# Walking a Helical Binder Across the Surface of VirG

The target is the regulatory protein VirG from Alphaproteobacteria.

Target sequence: MQNQNTDLDSPHIVIVDDEPAIRDVIRSCLELEGYRISEAGDGAQLFAIIDRGPVHLITLDLTLGREDGLAVAREIRARSDVPIIMVTGKGDPIDRIVGLEIGADDYIAKPFHVREVLARVRSVLRRQQGRGTPQADEQLGFAGWVLDCNRRELRSPDGRACPLTTTEYDLLEAFARHPNRVLTRDQIMDLVRGPDWNANDRAVDNQIGRLRRKMDGNGGDGGELIKSVRGVGYMFAATVSRQP

Starting binder sequence: SPKKIVEEFEEEAKEALRQYREAKRRGASEEEIRFLKREARYALLTYKLYFMGLPEEEQKEYGKKFLRYVELLE

Computed backbone of the complex, before any changes:
């Protein structure tokens, strides 16, 4: 009996870019690593693919011909927390505001080395898989927030869902498991990305800012919970308890 | 300059191809040969991505060289 491919299925990645030659390059490098690839030239094609089956990661070009890739990213986020790696054009501005509003899991600037694509895809997918060993129904409480580790969900003090991307969730869980300790940026990266992170993954300040602002918008205390310690790193200034 | 960067990646691809072909010539293990072939494919794909960023009229000569380099992966 042959092994069922579905039991150890290759992750399904969708490449969203209106330039067929760019899609071909990204597809070629990812397929060499054994990933299952679908391609989309626009948002409509992407959502048709999502409707047909599971998608584990999306690489999304910011410029999709006449369509705004940021608008596509926002629509993906309204429906799901599937990991998104943004692909930016040469000279296109990506700034902290755009990154914070979208909650993208990572970004790649064009033109890129294909190894950068591979490394970021591996990193994002590893965080989703390797840290997802089933936990019992563990919930962590802090300042009225409830972090549901099994569902990977955050609820605000007033009981509303506070959606998090994969990276935002991983950051918050890392902080909540190490309360009242100053963590350096390297220590945070070790906890979130594992030991194989590289120097190009030092966008942690931006992602922490995104998380703080999201919590401020949904409960008003993100800046009080995650404190910057000048010249050192960050501290989760909260009493954390396991919830029943 | 853009052309200089393209040519830097061309040299990187040529070096990866050289390593692959030397491994084949010396009878390296199948594992090493597969690894080096994949590395050469990645270097070639990066080279292609960079020359596609040039104005279309400039891409032609790099594209011709790219096709010859791909043939060396046999």
């Amino acid at each position: 009996m042959q092994n069922q491919n579905t039991d150890l299925d290759s992750p399904h990645i969708v490449i969203v870019d209106d330039e067929p030659a760019i899609r071909d390059v990204i597809r070629s490098c990812l397929e060499l690593e054994g990933y299952r690839i679908s391609e989309a030239g626009d948002g409509a094609q992407l959502f048709a693919i999502i409707d047909r089956g599971p998608v584990h990661l999306i690489t999304l070009d910011l410029t999709l011909g006449r369509e705004d890739g940021l608008a596509v990213a926002r629509e993906i986020r309204a429906r799901s927390d599937v990991p998104i790696i943004m692909v930016t054009g040469k000279g296109d501005p990506i700034d902290r505001i755009v990154g914070l509003e979208i909650g993208a899991d990572d970004y790649i600037a064009k033109p890129f080395h294909v190894r950068e694509v591979l490394a970021r895809v591996r990193s994002v997918l590893r965080r989703q898989q390797g840290r997802g060993t089933p936990q019992a129904d563990e919930q962590l409480g802090f300042a009225g927030w409830v972090l549901d580790c099994n569902r990977r969900e955050l609820r605000s003090p007033d009981g509303r869902a506070c959606p998090l991307t994969t990276t935002e969730y991983d950051l918050l869980e890392a902080f909540a498991r190490h309360p009242n300790r100053v963590l350096t940026r390297d220590q945070i990266m070790d906890l979130v990305r594992g030991p194989d992170w590289n120097a190009n993954d030092r966008a942690v300040d931006n992602q922490i800012g995104r998380l703080r602002r999201k919590m401020d918008g949904n409960g008003g205390d993100g800046g009080e919970l995650i404190k910057s310690v000048r010249g050192v790193g960050y501290m989760f200034a909260a009493t954390v308890s396991r919830q029943p | 300059s853009p052309k200089k960067i393209v040519e830097e990646f061309e040299e990187e691809a040529k070096e990866a191809l050289r390593q692959y072909r030397e491994a084949k010539r010396r009878g390296a293990s199948e594992e090493e040969i597969r690894f080096l072939k994949r590395e050469a494919r990645y270097a070639l794909l990066t080279y292609k991505l960079y020359f596609m960023g040039l104005p279309e009229e400039e891409q032609k000569e790099y594209g011709k060289k790219f096709l010859r380099y791909v043939e060396l992966l046999e």

Every structure and every binding outcome below is a computational estimate based on predicted interfaces; none has been measured.

## L49F/Y50E

The first candidate changes two neighbours on the binder's helix 2. In the starting design, L49 packs against the target's V25 and F112, while Y50 rests on P111 in a target loop. Phenylalanine replaces the first and glutamate the second.

Predicted affinity decreases sharply, and the starting design remains the current lead. The model gives no trustworthy placement for the new side chains, so their contacts can't be read. One plausible reason is that glutamate brings a charge to a spot where tyrosine had packed on a proline, but the pair was tested together and the blame can't be divided.

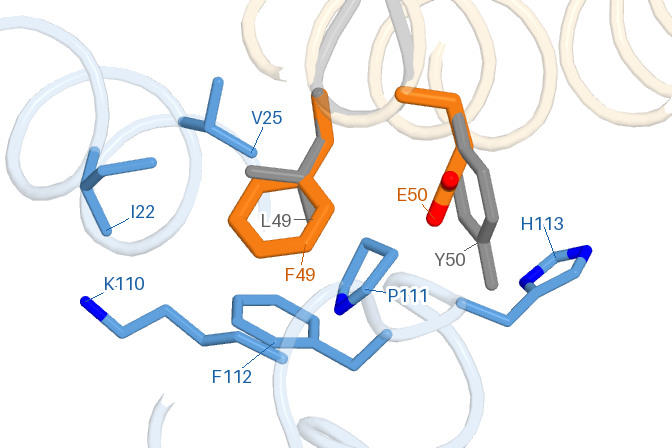
L49F/Y50E near the target's I22, V25, F112 and P111, with the old side chains in gray, the new ones in orange and the target's residues in blue. Each close-up shows one of several predicted models, with close polar atoms joined by dashes; the description keeps to bonds found in a majority of the models.

## E12K/Y50L

Here one substitution falls on each helix. E12, on helix 1 of the binder, makes only slight contact with the target's H113; Y50 again starts out packed on P111. The candidate carries lysine at 12 and leucine at 50.

The combination is computed to be unfavorable, by a plain margin, and the lead is unchanged. The predicted pose is too uncertain to show what K12 and L50 touch. Leucine lacks the aromatic ring that tyrosine offers to a proline, which may contribute, though the charge reversal at 12 could matter as well.

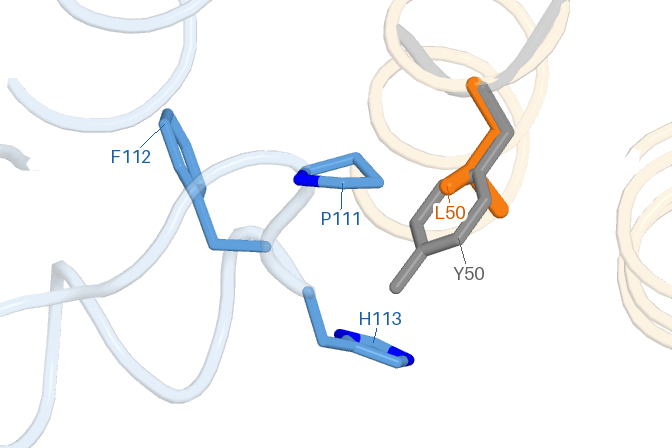
Y50L, with the target's P111, F112 and H113 around it.

## Y42D/Y50S

Y42 sits mid-helix 2 and touches a good deal of the target: it packs on C29, L32, V114 and L118 and hydrogen-bonds to E33. This candidate puts aspartate there and serine at 50, where tyrosine packs on P111.

A large drop in predicted affinity follows, so the starting design still leads. No reliable set of new contacts emerges. Aspartate is small and negatively charged, probably a poor match for a mostly nonpolar pocket with a glutamate beside it. The share owed to Y50S remains unknown.

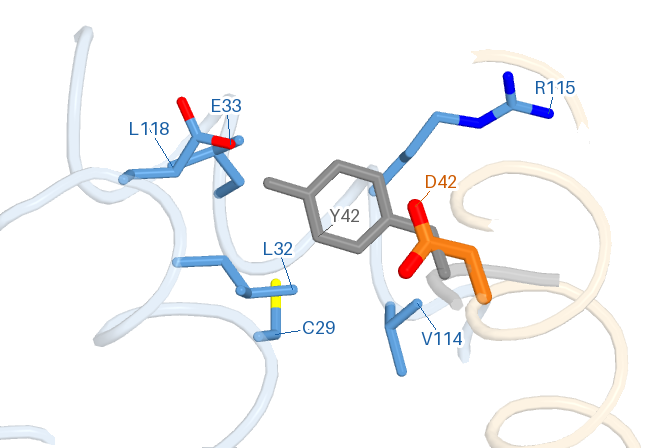
Y42D among the target's C29, L32, E33, V114, R115 and L118.

## T46L

This is a single substitution. T46, on helix 2, packs on the target's H113, hydrogen-bonds to that same residue, and forms another hydrogen bond to the backbone of V114. Leucine is similar in reach but wholly nonpolar.

By the model's estimate the change is strongly unfavorable, and the current lead stays in place. The variant's own contacts can't be resolved with confidence. Since leucine's side chain can't hydrogen-bond, losing the links to H113 and V114 is the likely cost.

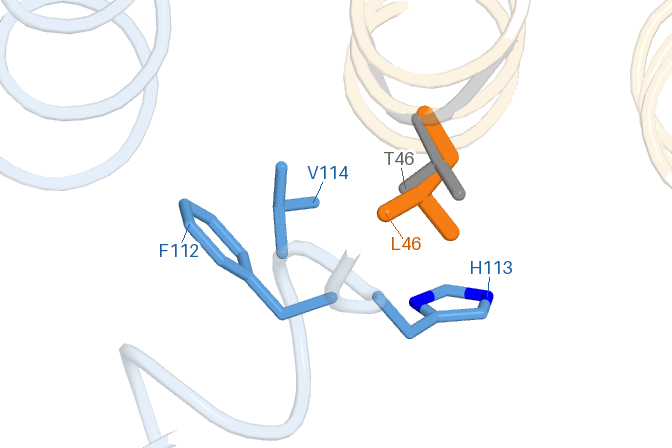
T46L beside the target's F112, H113 and V114.

## R38I/Y42N

Both positions face the target's E33. On binder helix 2, R38 forms a salt bridge with it, and Y42 hydrogen-bonds to it while packing on C29, L32, V114 and L118. The candidate has isoleucine at 38 and asparagine at 42.

Predicted affinity decreases clearly, leaving the lead as it was. The new side chains have no dependable modelled position. Isoleucine can't replace the charge pairing with E33, and asparagine is a polar residue in a largely nonpolar pocket; either could account for the loss.

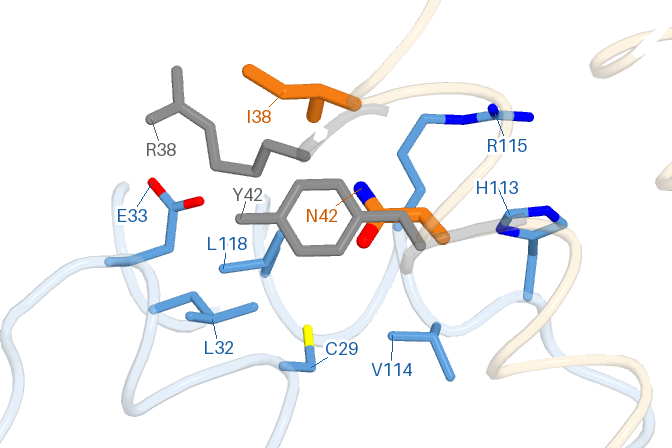
R38I/Y42N facing the target's C29, L32, E33, V114 and L118.

## R41Y

R41 lies on helix 2 of the binder, where it packs on the target's L32. The candidate substitutes tyrosine, trading a charged chain for an aromatic one.

This substitution is computed to be favorable, so R41Y becomes the current lead. The binder settles into a slightly different pose, in which Y41 keeps its packing on L32 and adds S28. An aromatic ring may simply suit leucine better than a charged side chain does.

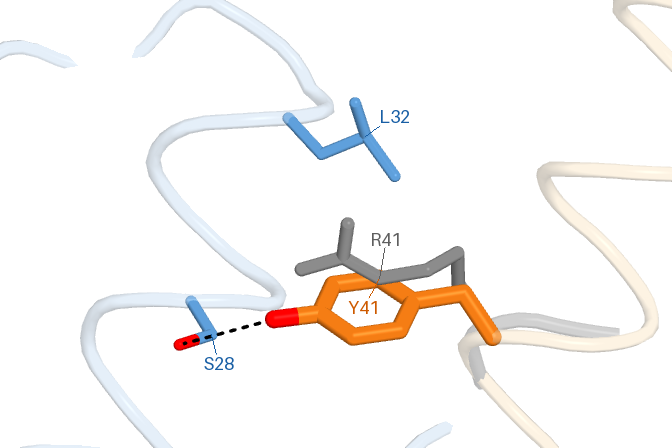
R41Y against the target's S28 and L32.

## R38L

With Y41 in place, R38 packs on the target's L32 as well as pairing with E33. This candidate tests leucine at 38 on its own.

Predicted affinity decreases, and R41Y remains the lead. L38 only grazes L32, and the salt bridge with E33 is gone. The pose moves too: the binder's I5 gains packing on P111, L49 on I22, and Y50 a hydrogen bond to the backbone of F112, while Y41 loses S28, Y42 loses its packing on E33 and M52 loses I22. The missing charge pair is the simplest explanation.

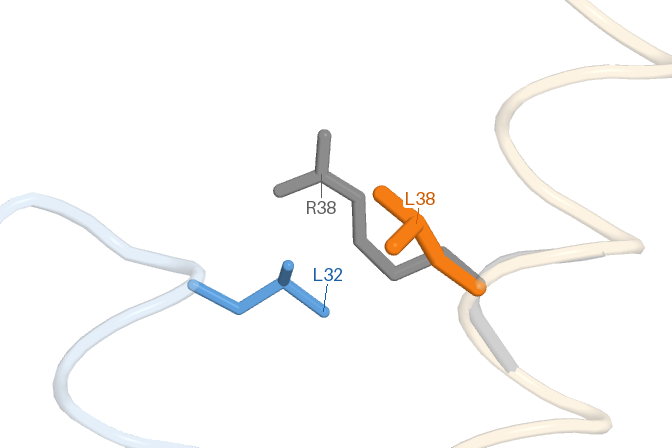
R38L beside the target's L32.

## L36F/M52L

L36, on helix 2, has no steady contact with the target. M52, further along the same helix, packs on the target's A21 and I22. Phenylalanine goes in at 36 and leucine at 52.

Predicted affinity increases, and both substitutions are carried forward in the new lead. The contacts don't explain why: F36 still touches nothing steadily, L52 keeps A21 but not I22, and the binder's F9 loses its packing on H113. Neither substitution can be credited separately.

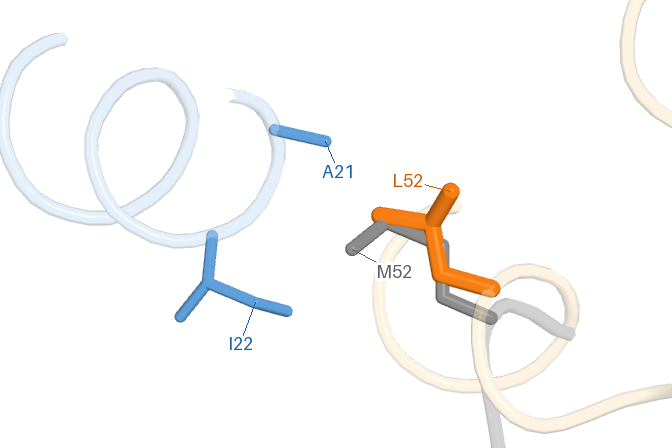
M52L near the target's A21 and I22.

## E39R

E39 sits on helix 2 and forms a salt bridge with the target's R115. The candidate replaces it with arginine, reversing the charge.

The swap is computed to be unfavorable, and the L36F/M52L design stays in front. R39 still packs on R115, but now two positive charges lie close together, and their repulsion is a natural suspect. Two gains elsewhere, Y42 packing on R115 and Y50 hydrogen-bonding to the backbone of F112, don't make up the difference.

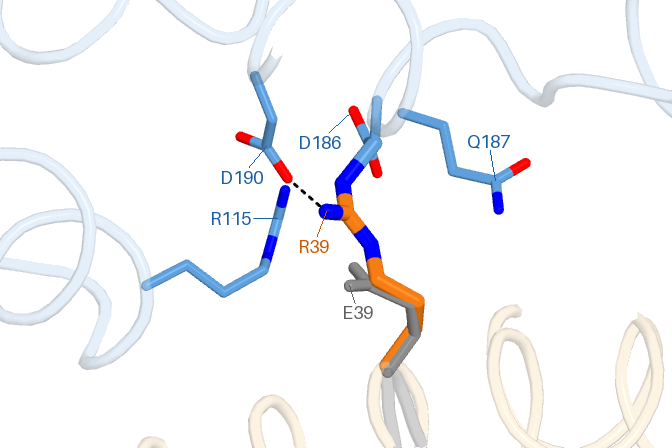
E39R with the target's R115, D186, Q187 and D190.

## Y42L/Y50F

In the lead, Y42 packs on the target's C29, L32, E33, V114 and L118 and hydrogen-bonds to E33; Y50 packs on P111. This candidate removes a hydroxyl group from each site, placing leucine at 42 and phenylalanine at 50.

Together the two substitutions are predicted to be favorable, and they define the new lead. L42 gives up E33 but holds C29, L32, V114 and L118 and adds R115. F50 packs on F112 as well as P111, and the binder's L45 picks up V114. More nonpolar side chains seem to suit these surroundings, though the gain belongs to the pair.

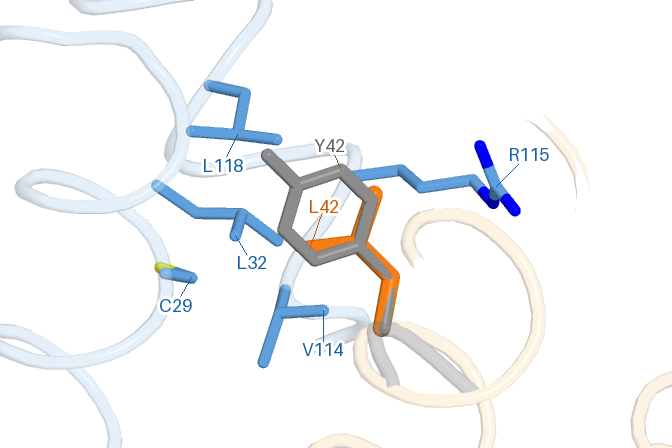
Y42L among the target's C29, L32, V114, R115 and L118.

## L42Q

The new L42 is now tested alone. It packs on the target's C29, L32, V114, R115 and L118, and glutamine takes its place, similar in length but polar.

Predicted affinity falls steeply, so L42 stays in the lead. Q42 hydrogen-bonds to the target's E33 yet packs only on V114. One polar link apparently doesn't repay the loss of so much nonpolar packing.

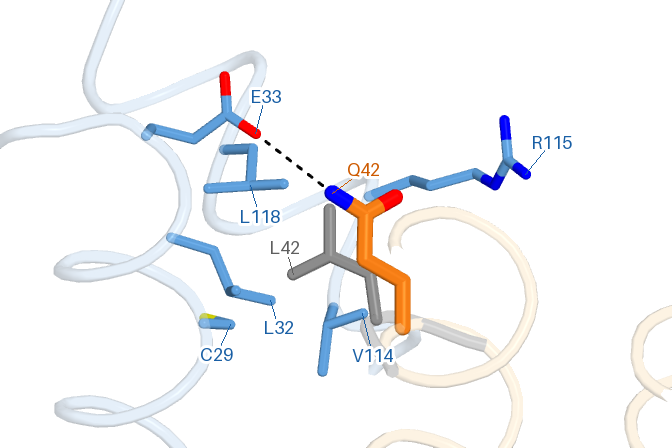
L42Q facing the target's C29, L32, E33, V114 and L118.

## F9D/L45I

F9, on binder helix 1, packs on the target's H113. L45, at the centre of the helix 2 contact, packs on V25, S28, C29 and V114. They become aspartate and isoleucine.

The result is a large predicted loss, and the lead doesn't change. The modelled pose is too doubtful to assign new contacts. Aspartate lacks phenylalanine's aromatic bulk, which may hurt at H113, but the effect of L45I can't be separated from it.

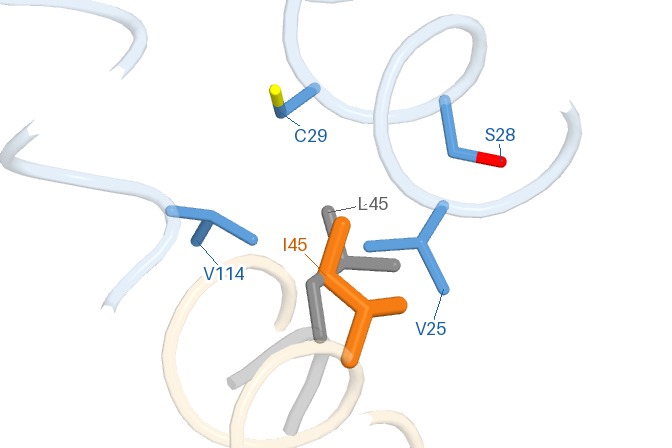
L45I beside the target's V25, S28, C29 and V114.

## L52R

In the current lead, L52 on helix 2 packs on both A21 and I22 of the target. The candidate puts arginine there, long and positively charged.

This is computed to be highly unfavorable, and L52 is retained. The pose shifts, and R52 packs on A21 but no longer on I22. A charged side chain is probably ill suited to this small nonpolar patch.

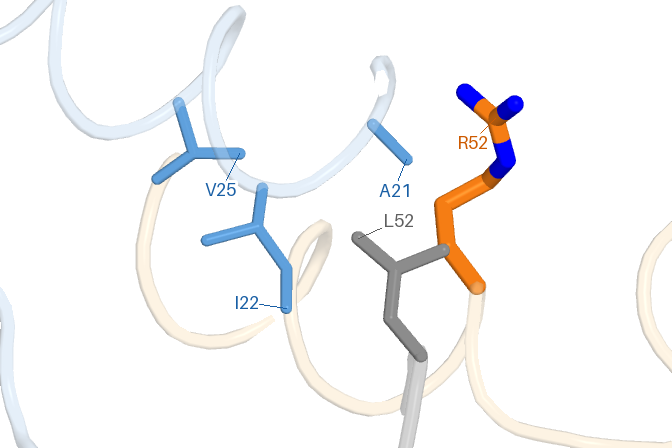
L52R near the target's A21, I22 and V25.

## L49M

L49, on helix 2, packs on the target's I22, V25 and F112. Methionine, also nonpolar, has a longer and more flexible chain.

Predicted affinity increases greatly, and L49M becomes the current lead. M49 keeps all three earlier contacts and extends to K110 and P111 in the target's loop. The added reach likely explains the benefit.

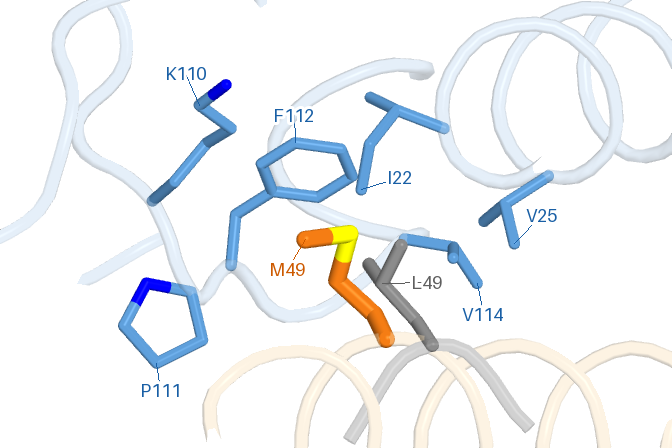
L49M with the target's I22, V25, K110, P111 and F112.

## E31K/Y41A

E31, near the start of helix 2, makes a faint contact with the target's R181. Y41 packs on S28 and L32. The candidate carries lysine at 31 and alanine at 41.

Predicted affinity is essentially level with the lead, which is kept. K31 makes a faint contact with the target's N198 instead, and A41 scarcely reaches L32. The contacts don't show why so little changes when Y41's packing is lost; K31 might offset it, but that is untested.

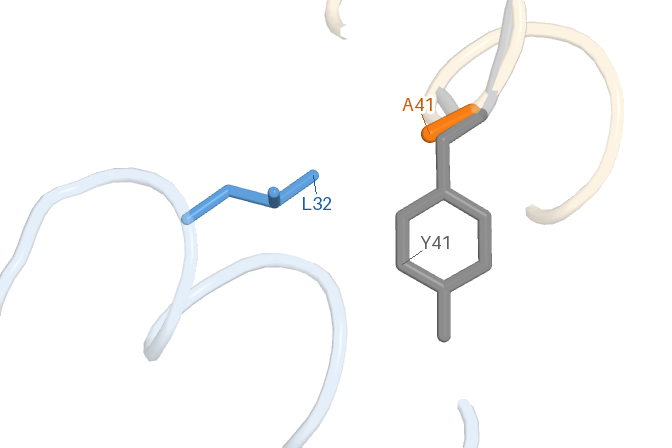
Y41A beside the target's L32.

## M49L/F50S

This candidate returns position 49 to leucine and places serine at 50. In the lead, M49 packs on the target's I22, V25, K110, P111 and F112, and F50 packs on P111 and F112.

The pair is predicted to be unfavorable, so the lead holds. L49 loses K110 and P111, and S50 has no steady contact. The binder's E12 gains a hydrogen bond to H113, while Y41 loses S28. Less nonpolar packing against the loop is the probable cause, shared between the two sites.

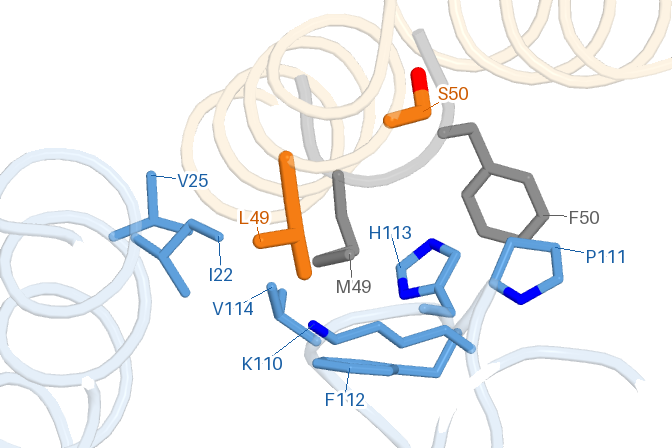
M49L/F50S along the target's I22, V25, K110, P111 and F112.

## F50W/L52Y

Two larger aromatic residues are tried here: tryptophan at 50, where F50 packs on the target's P111 and F112, and tyrosine at 52, where L52 packs on A21 and I22.

Predicted affinity decreases, and the lead stands. Yet W50 and Y52 keep all those contacts, and W50 adds a hydrogen bond to the backbone of F112. The contacts therefore don't account for the result; the extra bulk may fit poorly.

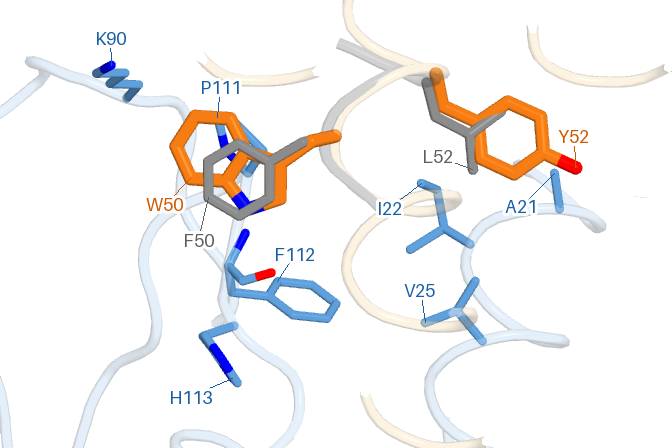
F50W/L52Y against the target's A21, I22, P111 and F112.

## E31R/E39N

The last candidate pairs arginine at 31, where E31 only grazes the target's R181, with asparagine at 39, where E39 forms a salt bridge with R115.

Predicted affinity stays about the same, and the lead isn't replaced. R31 makes no steady contact, while N39 hydrogen-bonds to R115. That remaining polar link may partly stand in for the salt bridge.

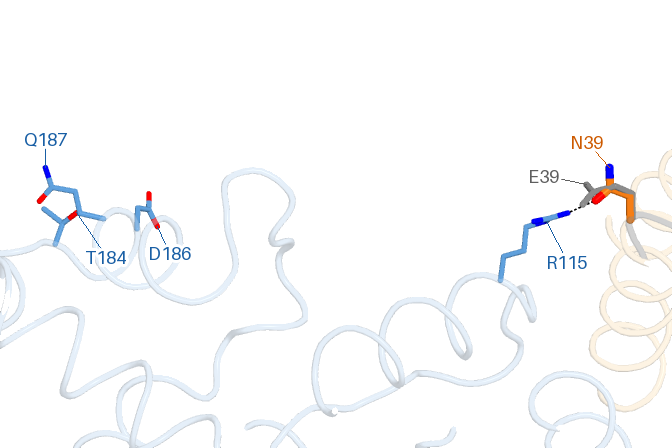
E39N near the target's R115, T184, D186 and Q187.

## The final design

The overall best is the L49M candidate, which differs from the start by L36F, R41Y, Y42L, L49M, Y50F and M52L. Its predicted affinity is far higher than that of the starting design.

Final binder sequence: SPKKIVEEFEEEAKEALRQYREAKRRGASEEEIRFFKREAYLALLTYKMFFLGLPEEEQKEYGKKFLRYVELLE

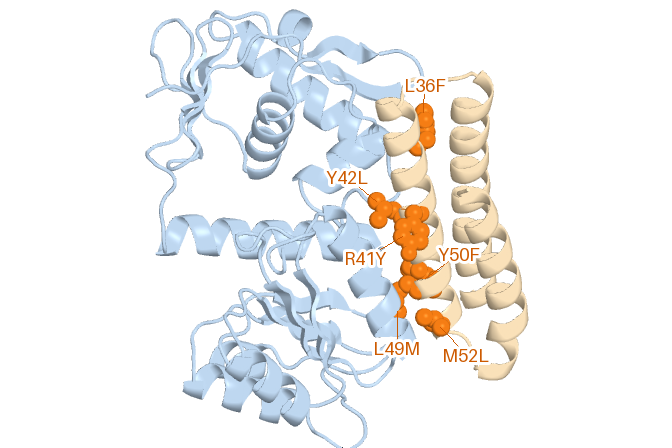
The whole final complex, with the target in pale blue, the binder in pale orange and the side chains that differ from the start as orange spheres.

## What this target wants from a binder

The predictions favor a nonpolar stripe along binder helix 2, flanked by well-placed charges. Position 42 calls for a nonpolar side chain such as leucine among the target's C29, L32, V114 and L118; glutamine alone was very costly there, and aspartate and asparagine fared badly in combinations. Position 49 favors methionine, which reaches from I22 and V25 to the K110–F112 loop. Position 52 needs a nonpolar residue against A21 and I22, and arginine should be avoided.

At 50, phenylalanine on P111 and F112 belongs to the best design, but every substitution there came with another, so the preference for it is tentative. L45 and F9 also pack well, though they were only changed together.

Polar partners matter at the edges. Position 46 favors threonine, which can hydrogen-bond at H113 and V114. Position 38 favors arginine opposite E33. Position 39 should avoid a positive charge beside R115; glutamate suits it, and asparagine may be tolerated. K48 pairs with D24 in the final model, but was never varied.

Some questions stay open. Tyrosine at 41 helped when introduced, yet alanine cost nothing noticeable alongside E31K. Position 31 looks permissive, and the benefit of L36F/M52L can't be assigned to either substitution.